A helical surface that mixes charged and nonpolar side chains poses a double problem: a binder has to cover the greasy parts closely while offering partners to the polar groups it takes out of water. Here that surface belongs to a DUF721 domain-containing protein from Bacteroidota, and the binder is an antibody Fv.

Target sequence: MNEFSRTNEKKISQVFHELLRAYGISRQYDEYRLKSEWENVVGKSIAEQTLSLVIEKEVLFVKLKSPSLRQELAYAKTRLMNALNKSVGKELIREIVFN

Starting design: VH: EVQLQESGPSLVKPSQTLSLTCSVTGDSITSDIWSWIRKFPGNKLEYMGYIIGRKYAYYHPSLKSRISITRDTSKNQHYLQLSSVTTEDTATYYCANLSLDYWGEGTLVTVSA VL: DIVLTQSPATLSVTPGDSVSLSCRASQSIKQKLHWYQQKSHESPRLLIKYASNRLSGIPSRFSGSGSGTDFTLSINSVETEDFGMYFCQQNSQDLDTFGGGTKLEIK

Backbone model:
């Protein structure tokens, strides 16, 4: 059922802005979920060594306390990326960068 | 100073399940990341699989129907189970961290009737 | 699967010689190639990470080079303790694979 009329430009603009807002909320929620799944994917020991998780433009930036852990996780970053995306059910990130 | 030690039976009969334990001491950072590798007679190395944390495991496709890698974080231990073994599973089994720079001493497992 | 082909299968040398061991990948693995030494009755020992990064404690006579598909482990002035098996290994995809090994033995 089409609820739009060709003469209601203000209503179309309102719907467009609501779609953009919903998309932004949905994206923020998905990013929150991925960050929340971090401990479940990598385990408690690694999660305790994690200083920050930031997602920007589909890249997950991970800051780790230990240089040796950073090197170990970088070894398997593709595997980690796939596990994280699977945990949220979509391709949310395309790369992981370890700092 | 990370130390890895495999333990388990040295002889297993065909069709049984091979069960090995890897104990980790020293650095607990790797307690959630474990790999298993085996070396066949003739020096062929095979990466069997790994587990990261509790939820993510990857297994060699040829082993996928018979392999399980699990862990107990309270004991700093990892476990390998390989079901329905045959004589072709005779090998030295190693545990290692994910990046393979720390290896256990290895344990020879012979599958023989 | 990424196949790693090591050559030669056996390399017979006299202590003091310099040698090169080859590892060739069936497709590009960039620099995701690592070198291990395994002596008799010992576990594998990581020598070189990411084609050229020698680990702490590994003698400077060991060096690695290459990228893409062609990789080389070089040992300058082989010492008697260097004899044994050498394996390359890659981690560019979900499945790690190993080369068949090169045996370095005394002539």

All structures, and the direction of every change in binding, come from computation and have not been checked by experiment. Binder residues are marked HC (heavy chain) or LC (light chain), and unmarked residues belong to the target. Numbering runs sequentially along each chain and follows no antibody scheme. Each mutant is built on the running best and compared with it, beginning with the starting design, which has no reliable placement on the target.

## Mutant 1: LC Y50F

Predicted affinity following LC Y50F turns out lower. The substitution removes a hydroxyl from CDR-L2 and keeps the aromatic ring. Neither version docks convincingly, so the loss cannot be traced to a particular hydrogen bond.

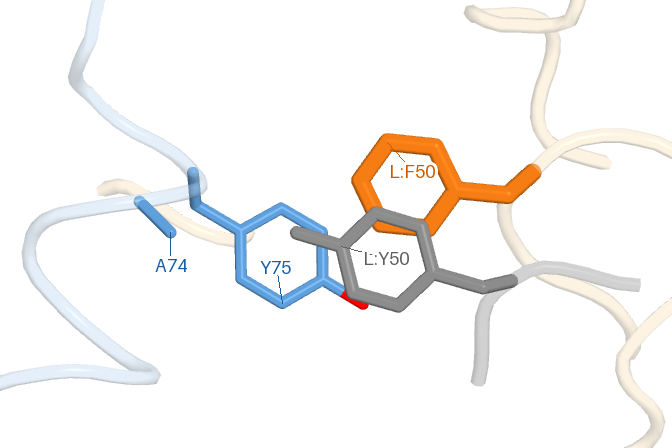
LC Y50F beside target Ala74 and Tyr75, with the old side chain gray, the new one orange and target residues blue. Only one of the repeated predictions is pictured each time, with dashes for its possible hydrogen bonds; only those that persist from model to model count as bonds in the text.

## Mutant 2: HC S99M

HC S99M, within CDR-H3, is predicted to disfavor binding. A small polar side chain becomes a long nonpolar one, which generally pays only when there is a surface to rest against. With the pose uncertain before and after, contacts offer no explanation.

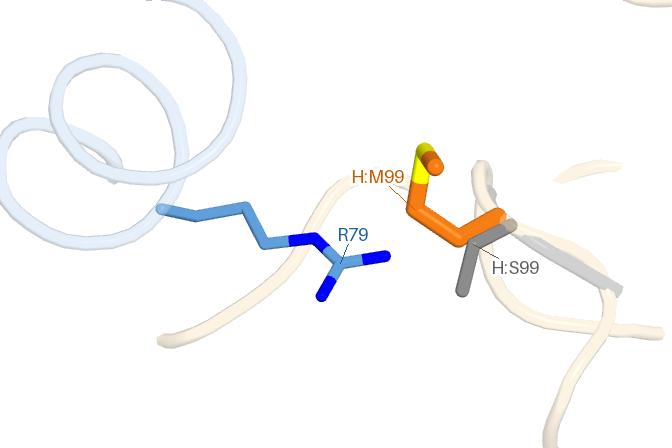
HC S99M near target Arg79, with the old binder laid onto the new pose.

## Mutant 3: HC Y56E and LC N91S

Introducing HC Y56E and LC N91S decreases the computed affinity. CDR-H2 trades a ring for a negative charge, and CDR-L3 trades an amide for a smaller hydroxyl. The complex remains ill defined, and either substitution could be responsible.

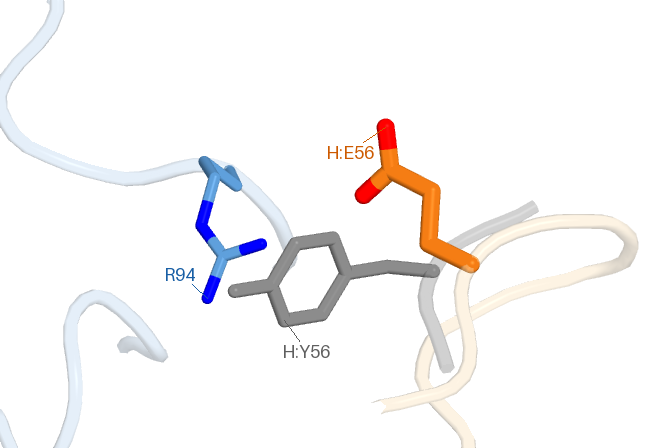
HC Y56E near target Arg94, with the old binder laid onto the new pose.

## Mutant 4: HC I52V and LC Y50N

Expected affinity after HC I52V and LC Y50N is reduced. Both side chains shrink, in CDR-H2 and CDR-L2 respectively, and the binder still finds no settled position. Their effects cannot be separated, and the starting design remains the running best.

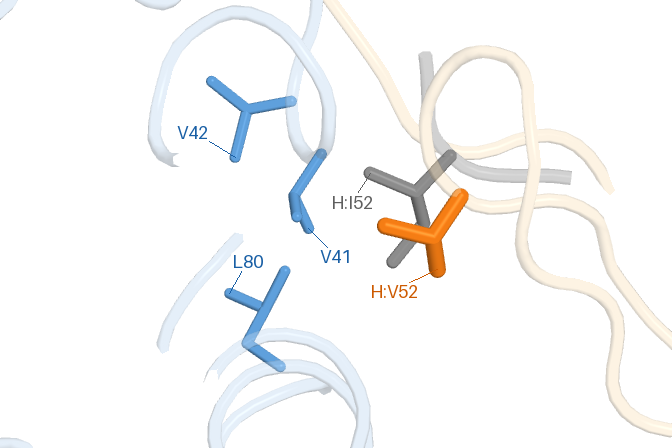
HC I52V with target Val41, Val42 and Leu80.

## Mutant 5: HC I52M

Following HC I52M, the binder is predicted to bind far more strongly. A well-defined complex now appears, with HC Met52 nestled against Val41, Arg79 and Leu80. Isoleucine branches next to the backbone, whereas methionine is unbranched and flexible, so it probably reaches more easily into this largely nonpolar patch between helices. This mutant becomes the running best.

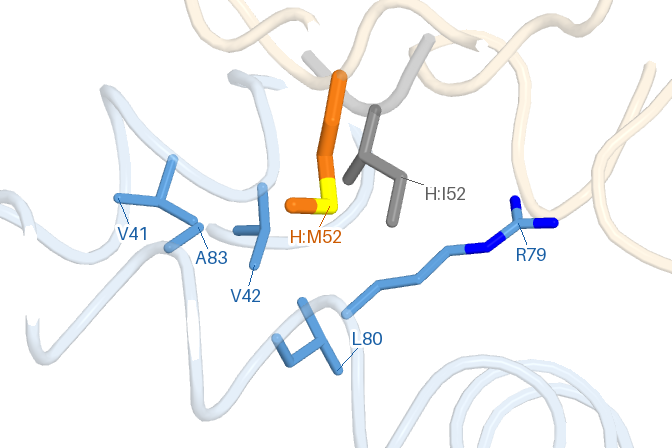
HC I52M among target Val41, Val42, Arg79, Leu80 and Ala83.

## Mutant 6: HC M52F

The computed verdict on HC M52F is detrimental. The ring meets the same Val41, Arg79 and Leu80, but contacts shift elsewhere. HC Leu98 leaves Tyr75, the LC Ser92 backbone loses its hydrogen bond to Thr78, HC Ile29 moves from Ser68 to Gln49, and HC Asn97 gains a bond to Glu72. A rigid ring may fit only by displacing the surrounding loops.

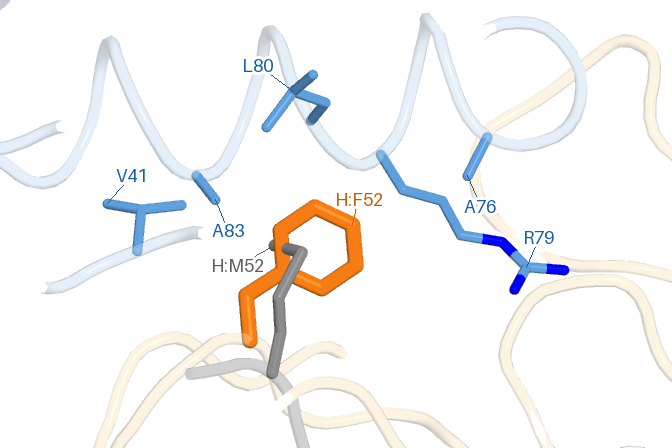
HC M52F among target Val41, Ala76, Arg79, Leu80 and Ala83.

## Mutant 7: LC D96P

Modelled affinity following LC D96P turns out much lower. In the running best, LC Asp96 of CDR-L3 hydrogen-bonds to Tyr75 and forms a salt bridge with Arg79. Proline can supply neither interaction and also constrains the backbone, and either effect could explain why the defined pose disappears.

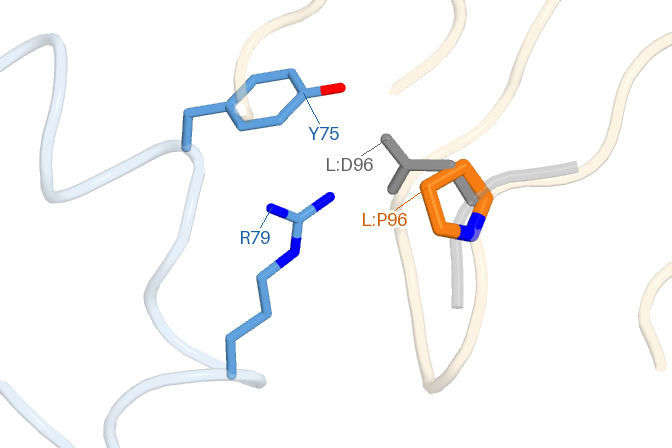
LC D96P laid onto the earlier pose, beside target Tyr75 and Arg79.

## Mutant 8: HC Y50W, HC L98Q and LC D94E

Together, HC Y50W, HC L98Q and LC D94E strongly disfavor predicted binding. HC Trp50 lies against Arg79 as the tyrosine does. HC Gln98 keeps Tyr75 but exchanges packing with Glu72 and Ala76 for a hydrogen bond to the Glu72 backbone. LC Glu94 retains Asn82, while its packing with Arg79 gives way to a bond from its own backbone. These modest changes do not clearly explain so large a loss, though extra bulk around Arg79 is one possibility.

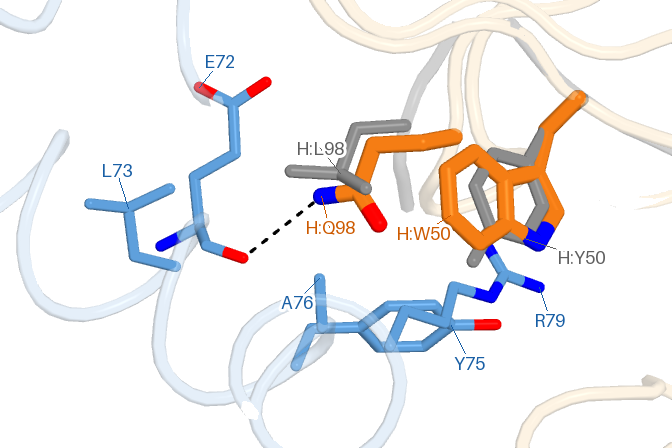
HC L98Q and HC Y50W with target Glu72, Leu73, Tyr75, Ala76 and Arg79.

## Mutant 9: LC D94T

Introducing LC D94T sharply decreases the expected affinity. LC Asp94 in CDR-L3 rests against Arg79 and Asn82 and hydrogen-bonds to the latter; with threonine, the binder can no longer be placed reliably. Losing a negative charge beside the arginine may matter, as may adding a branch close to the loop backbone.

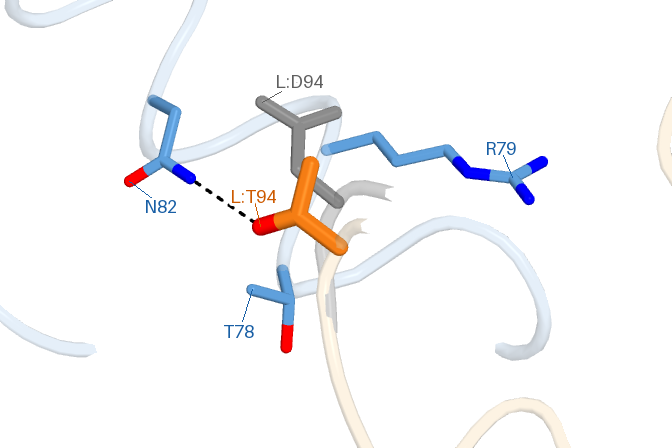
LC D94T beside target Thr78, Arg79 and Asn82.

## Mutant 10: HC R54N and LC D96P

Computed affinity after HC R54N and LC D96P is greatly reduced. HC Arg54 in CDR-H2 only grazes Asn40, whereas replacing LC Asp96 again removes the links to Tyr75 and Arg79, and the pose is lost. Proline alone does similar damage in mutant 7, so this says little about HC Asn54.

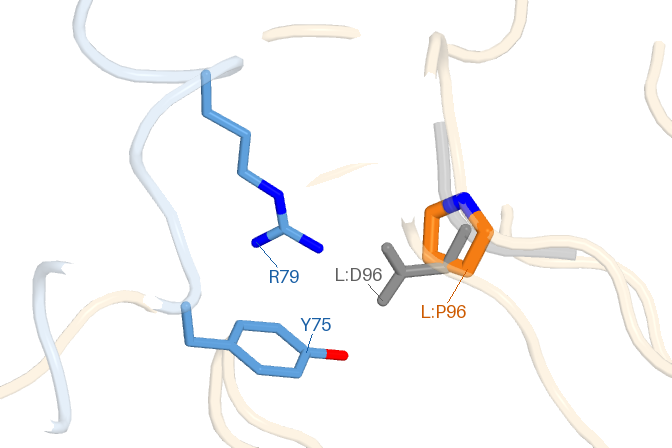
LC D96P superimposed on the earlier pose, with target Tyr75 and Arg79.

## Mutant 11: HC M52F and HC R54N

Following HC M52F and HC R54N, the binder is expected to bind more weakly. HC Phe52 adds Ala83 to methionine's partners, and HC Asn54 stays as marginal to Asn40 as the arginine. Meanwhile HC Leu98 lifts off Glu72 and Tyr75, and LC Ser92 loses its backbone bond to Thr78. The resemblance to mutant 6 suggests that the ring's local fit has a cost elsewhere.

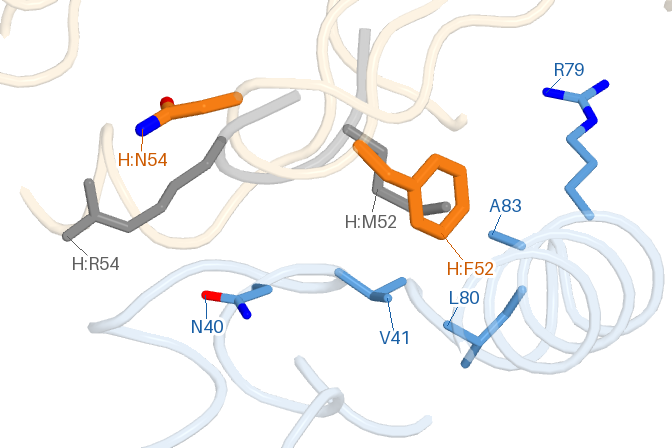
HC M52F and HC R54N with target Asn40, Val41, Arg79, Leu80 and Ala83.

## Mutant 12: HC I29Y, HC Y50Q and HC R54Y

The combination of HC I29Y, HC Y50Q and HC R54Y is predicted to be beneficial. In CDR-H1, HC Tyr29 gives up isoleucine's contacts with Ser68, Leu69 and Glu72. In CDR-H2, HC Gln50 stays against Arg79 and adds a hydrogen bond, a natural role for an amide beside a guanidinium group. HC Tyr54 goes from arginine's glancing contact to lying along Glu39 and Asn40, bonding to the former and pairing backbones with the latter.

Elsewhere, HC Tyr47 and HC Tyr58 close in on Arg79, and HC Leu98 reaches Leu73. HC Thr30 loses Glu72, LC Ser92 loses Thr78, and LC Asp94 stops packing against Arg79. No substitution is isolated here, and all three pass into the running best.

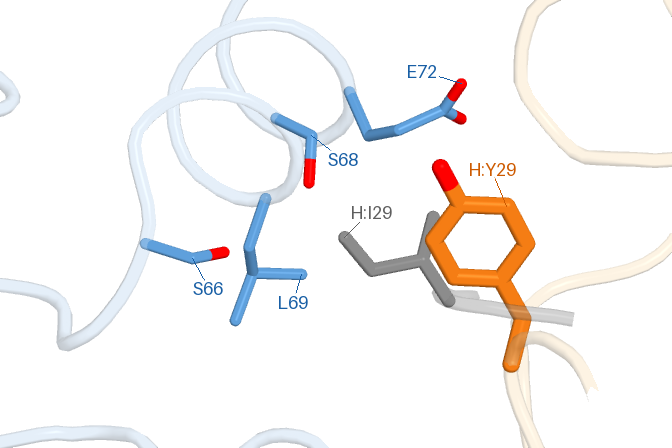
HC I29Y with target Ser66, Ser68, Leu69 and Glu72.

## Mutant 13: LC N91K

Predicted affinity following LC N91K turns out far lower. Lysine still touches Tyr75 but lacks asparagine's hydrogen bond to its backbone. The bonds from LC Gln89 to Tyr75 and HC Tyr54 to Glu39 also go, as does the HC Leu98 contact with Leu73, although HC Tyr56 gains Ala83. A long, charged side chain probably disrupts the close polar fit around Tyr75.

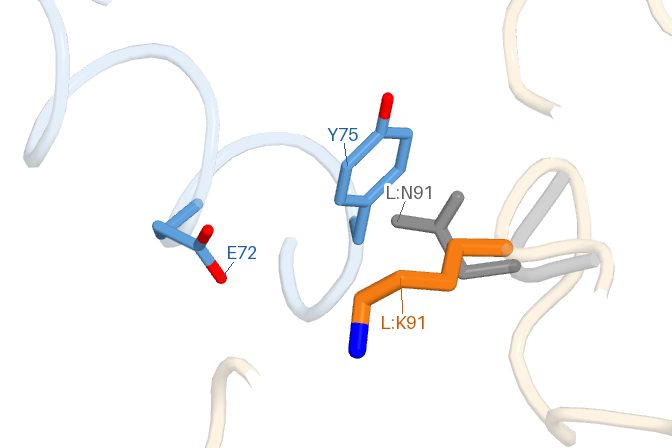
LC N91K near target Glu72 and Tyr75, with the old binder laid onto the new pose.

## Mutant 14: HC L98N and HC S99M

HC L98N and HC S99M, neighbours in CDR-H3, together favor modelled binding. HC Asn98 gives up leucine's packing with Leu73 and Ala76, stays against Glu72 and bonds to its backbone. HC Met99 covers Glu72 as well as Tyr75, serine's partner, and HC Tyr54 gains Gly43. Both substitutions join the running best. HC S99M alone is unfavorable in mutant 2, so its value may depend on an established pose or on its new neighbour, or the gain may come from HC Asn98.

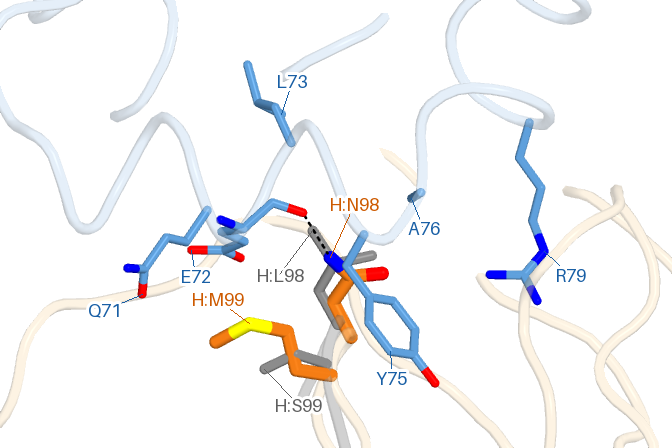
HC L98N and HC S99M with target Gln71, Glu72, Leu73, Tyr75, Ala76 and Arg79.

## Mutant 15: LC Y50L

Introducing LC Y50L leaves the computed affinity about unchanged. The tyrosine only brushes Tyr75, and leucine makes no lasting contact, so there seems little to lose. LC Lys49 gains a bond to Gln71 and LC Asp94 meets Thr78, while HC Tyr54 leaves Gly43. The substitution is not kept.

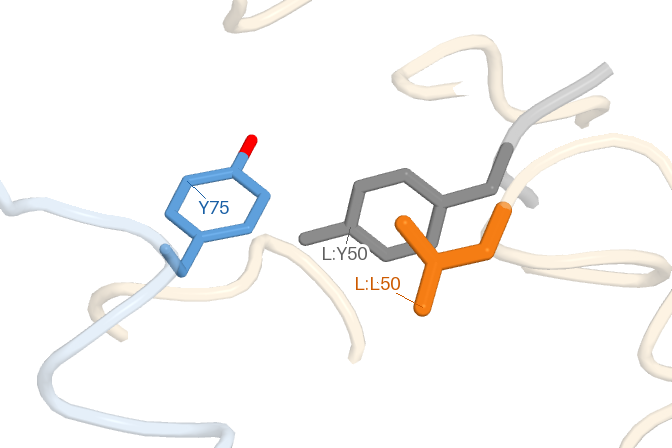
LC Y50L beside target Tyr75.

## Mutant 16: HC Y54I

Expected affinity after HC Y54I is essentially unchanged. HC Tyr54 spreads over Glu39, Asn40, Gly43 and Lys44, with hydrogen bonds to Glu39 and the backbones of Asn40 and Lys44, whereas isoleucine merely skims Asn40. The contacts do not explain this tolerance; perhaps those bonds barely repay the cost of displacing water. The running best keeps its tyrosine.

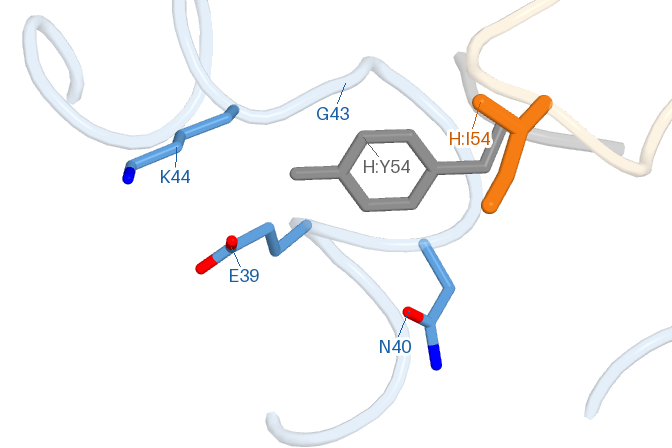
HC Y54I with target Glu39, Asn40, Gly43 and Lys44.

## Mutant 17: HC K55R, HC Y56D and HC Y58N

Following HC K55R, HC Y56D and HC Y58N, the binder is predicted to bind far more weakly. HC Lys55 hardly reaches Asn40, but HC Tyr56 bonds to Glu37 and covers Asn40, Val41, Ala83 and Ser87, and HC Tyr58 flanks Arg79. The mutant has no dependable pose. Stripping these rings from CDR-H2 and placing an acid near Glu37 are plausible causes, though neither is tested alone.

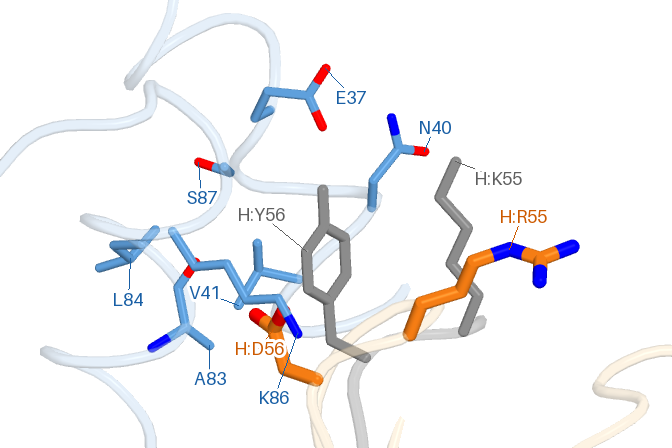
HC Y56D and HC K55R laid onto the earlier pose, near target Glu37, Asn40, Val41, Ala83 and Ser87.

## Mutant 18: HC Y29W and LC Y50L

HC Y29W with LC Y50L is computed to be largely inconsequential. HC Tyr29 only grazes Ser45 and Glu72, as LC Tyr50 does Tyr75, and neither replacement holds a steady contact, which fits positions at the rim. LC Asp94 gains Thr78, and HC Asp32 loses its bond to the Ser45 backbone. Neither substitution is carried forward.

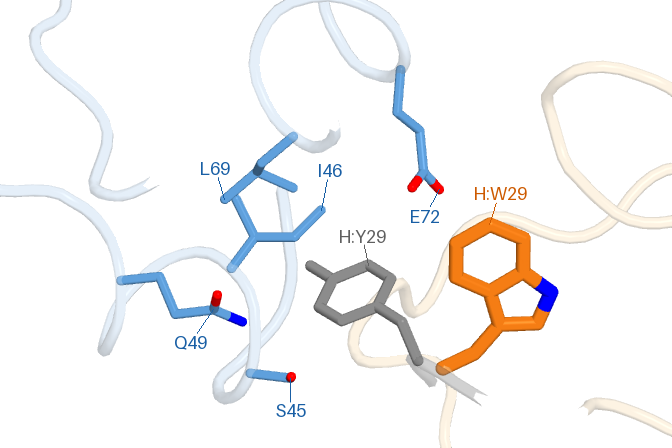
HC Y29W with target Ser45, Ile46, Gln49, Leu69 and Glu72.

## The overall best and what the target favors

The best design is mutant 14, which carries HC I29Y, Y50Q, I52M, R54Y, L98N and S99M with an unchanged light chain. It has a confidently modelled interface and is predicted to bind far better than the start.

Final design: VH: EVQLQESGPSLVKPSQTLSLTCSVTGDSYTSDIWSWIRKFPGNKLEYMGQIMGYKYAYYHPSLKSRISITRDTSKNQHYLQLSSVTTEDTATYYCANNMLDYWGEGTLVTVSA VL: DIVLTQSPATLSVTPGDSVSLSCRASQSIKQKLHWYQQKSHESPRLLIKYASNRLSGIPSRFSGSGSGTDFTLSINSVETEDFGMYFCQQNSQDLDTFGGGTKLEIK

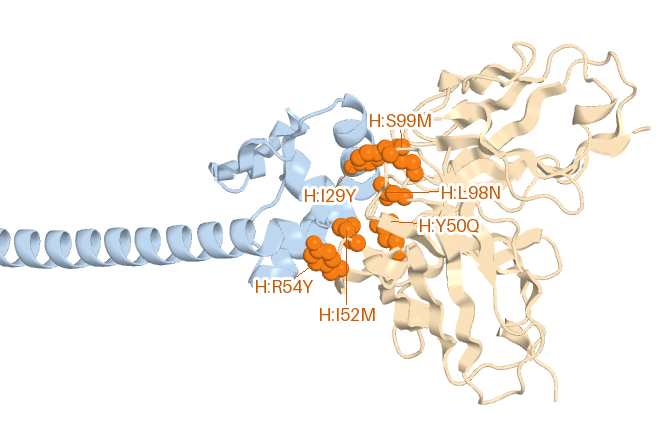
The whole final complex, with the target pale blue, the binder pale orange and side chains that differ from the start as orange spheres.

The predictions favor a flexible, unbranched nonpolar side chain against Val41, Arg79 and Leu80, best supplied here by HC Met52. They favor enclosing Arg79 with an acid at LC Asp96, an amide at HC Gln50 and rings at HC Tyr58 and framework HC Tyr47, with LC Asp94 kept nearby. Tyr75 suits compact polar partners, namely LC Gln89, LC Asn91 and LC Asp96. HC Asn98 and HC Met99 combine hydrogen bonding and packing along Glu72 and Tyr75, while aromatic HC Tyr56 bridges the helices bearing Val41 and Ala83. Support for HC positions 50, 56, 58, 98 and 99 comes from combined substitutions, so it is less certain.

Once the pose is established, HC positions 29 and 54 and LC position 50 tolerate the nonpolar replacements tried. The predictions argue against a branched or aromatic residue at HC 52, lysine at LC 91, threonine at LC 94, proline at LC 96, and exchanging the tyrosines at HC 56 and 58 together for small polar or acidic side chains.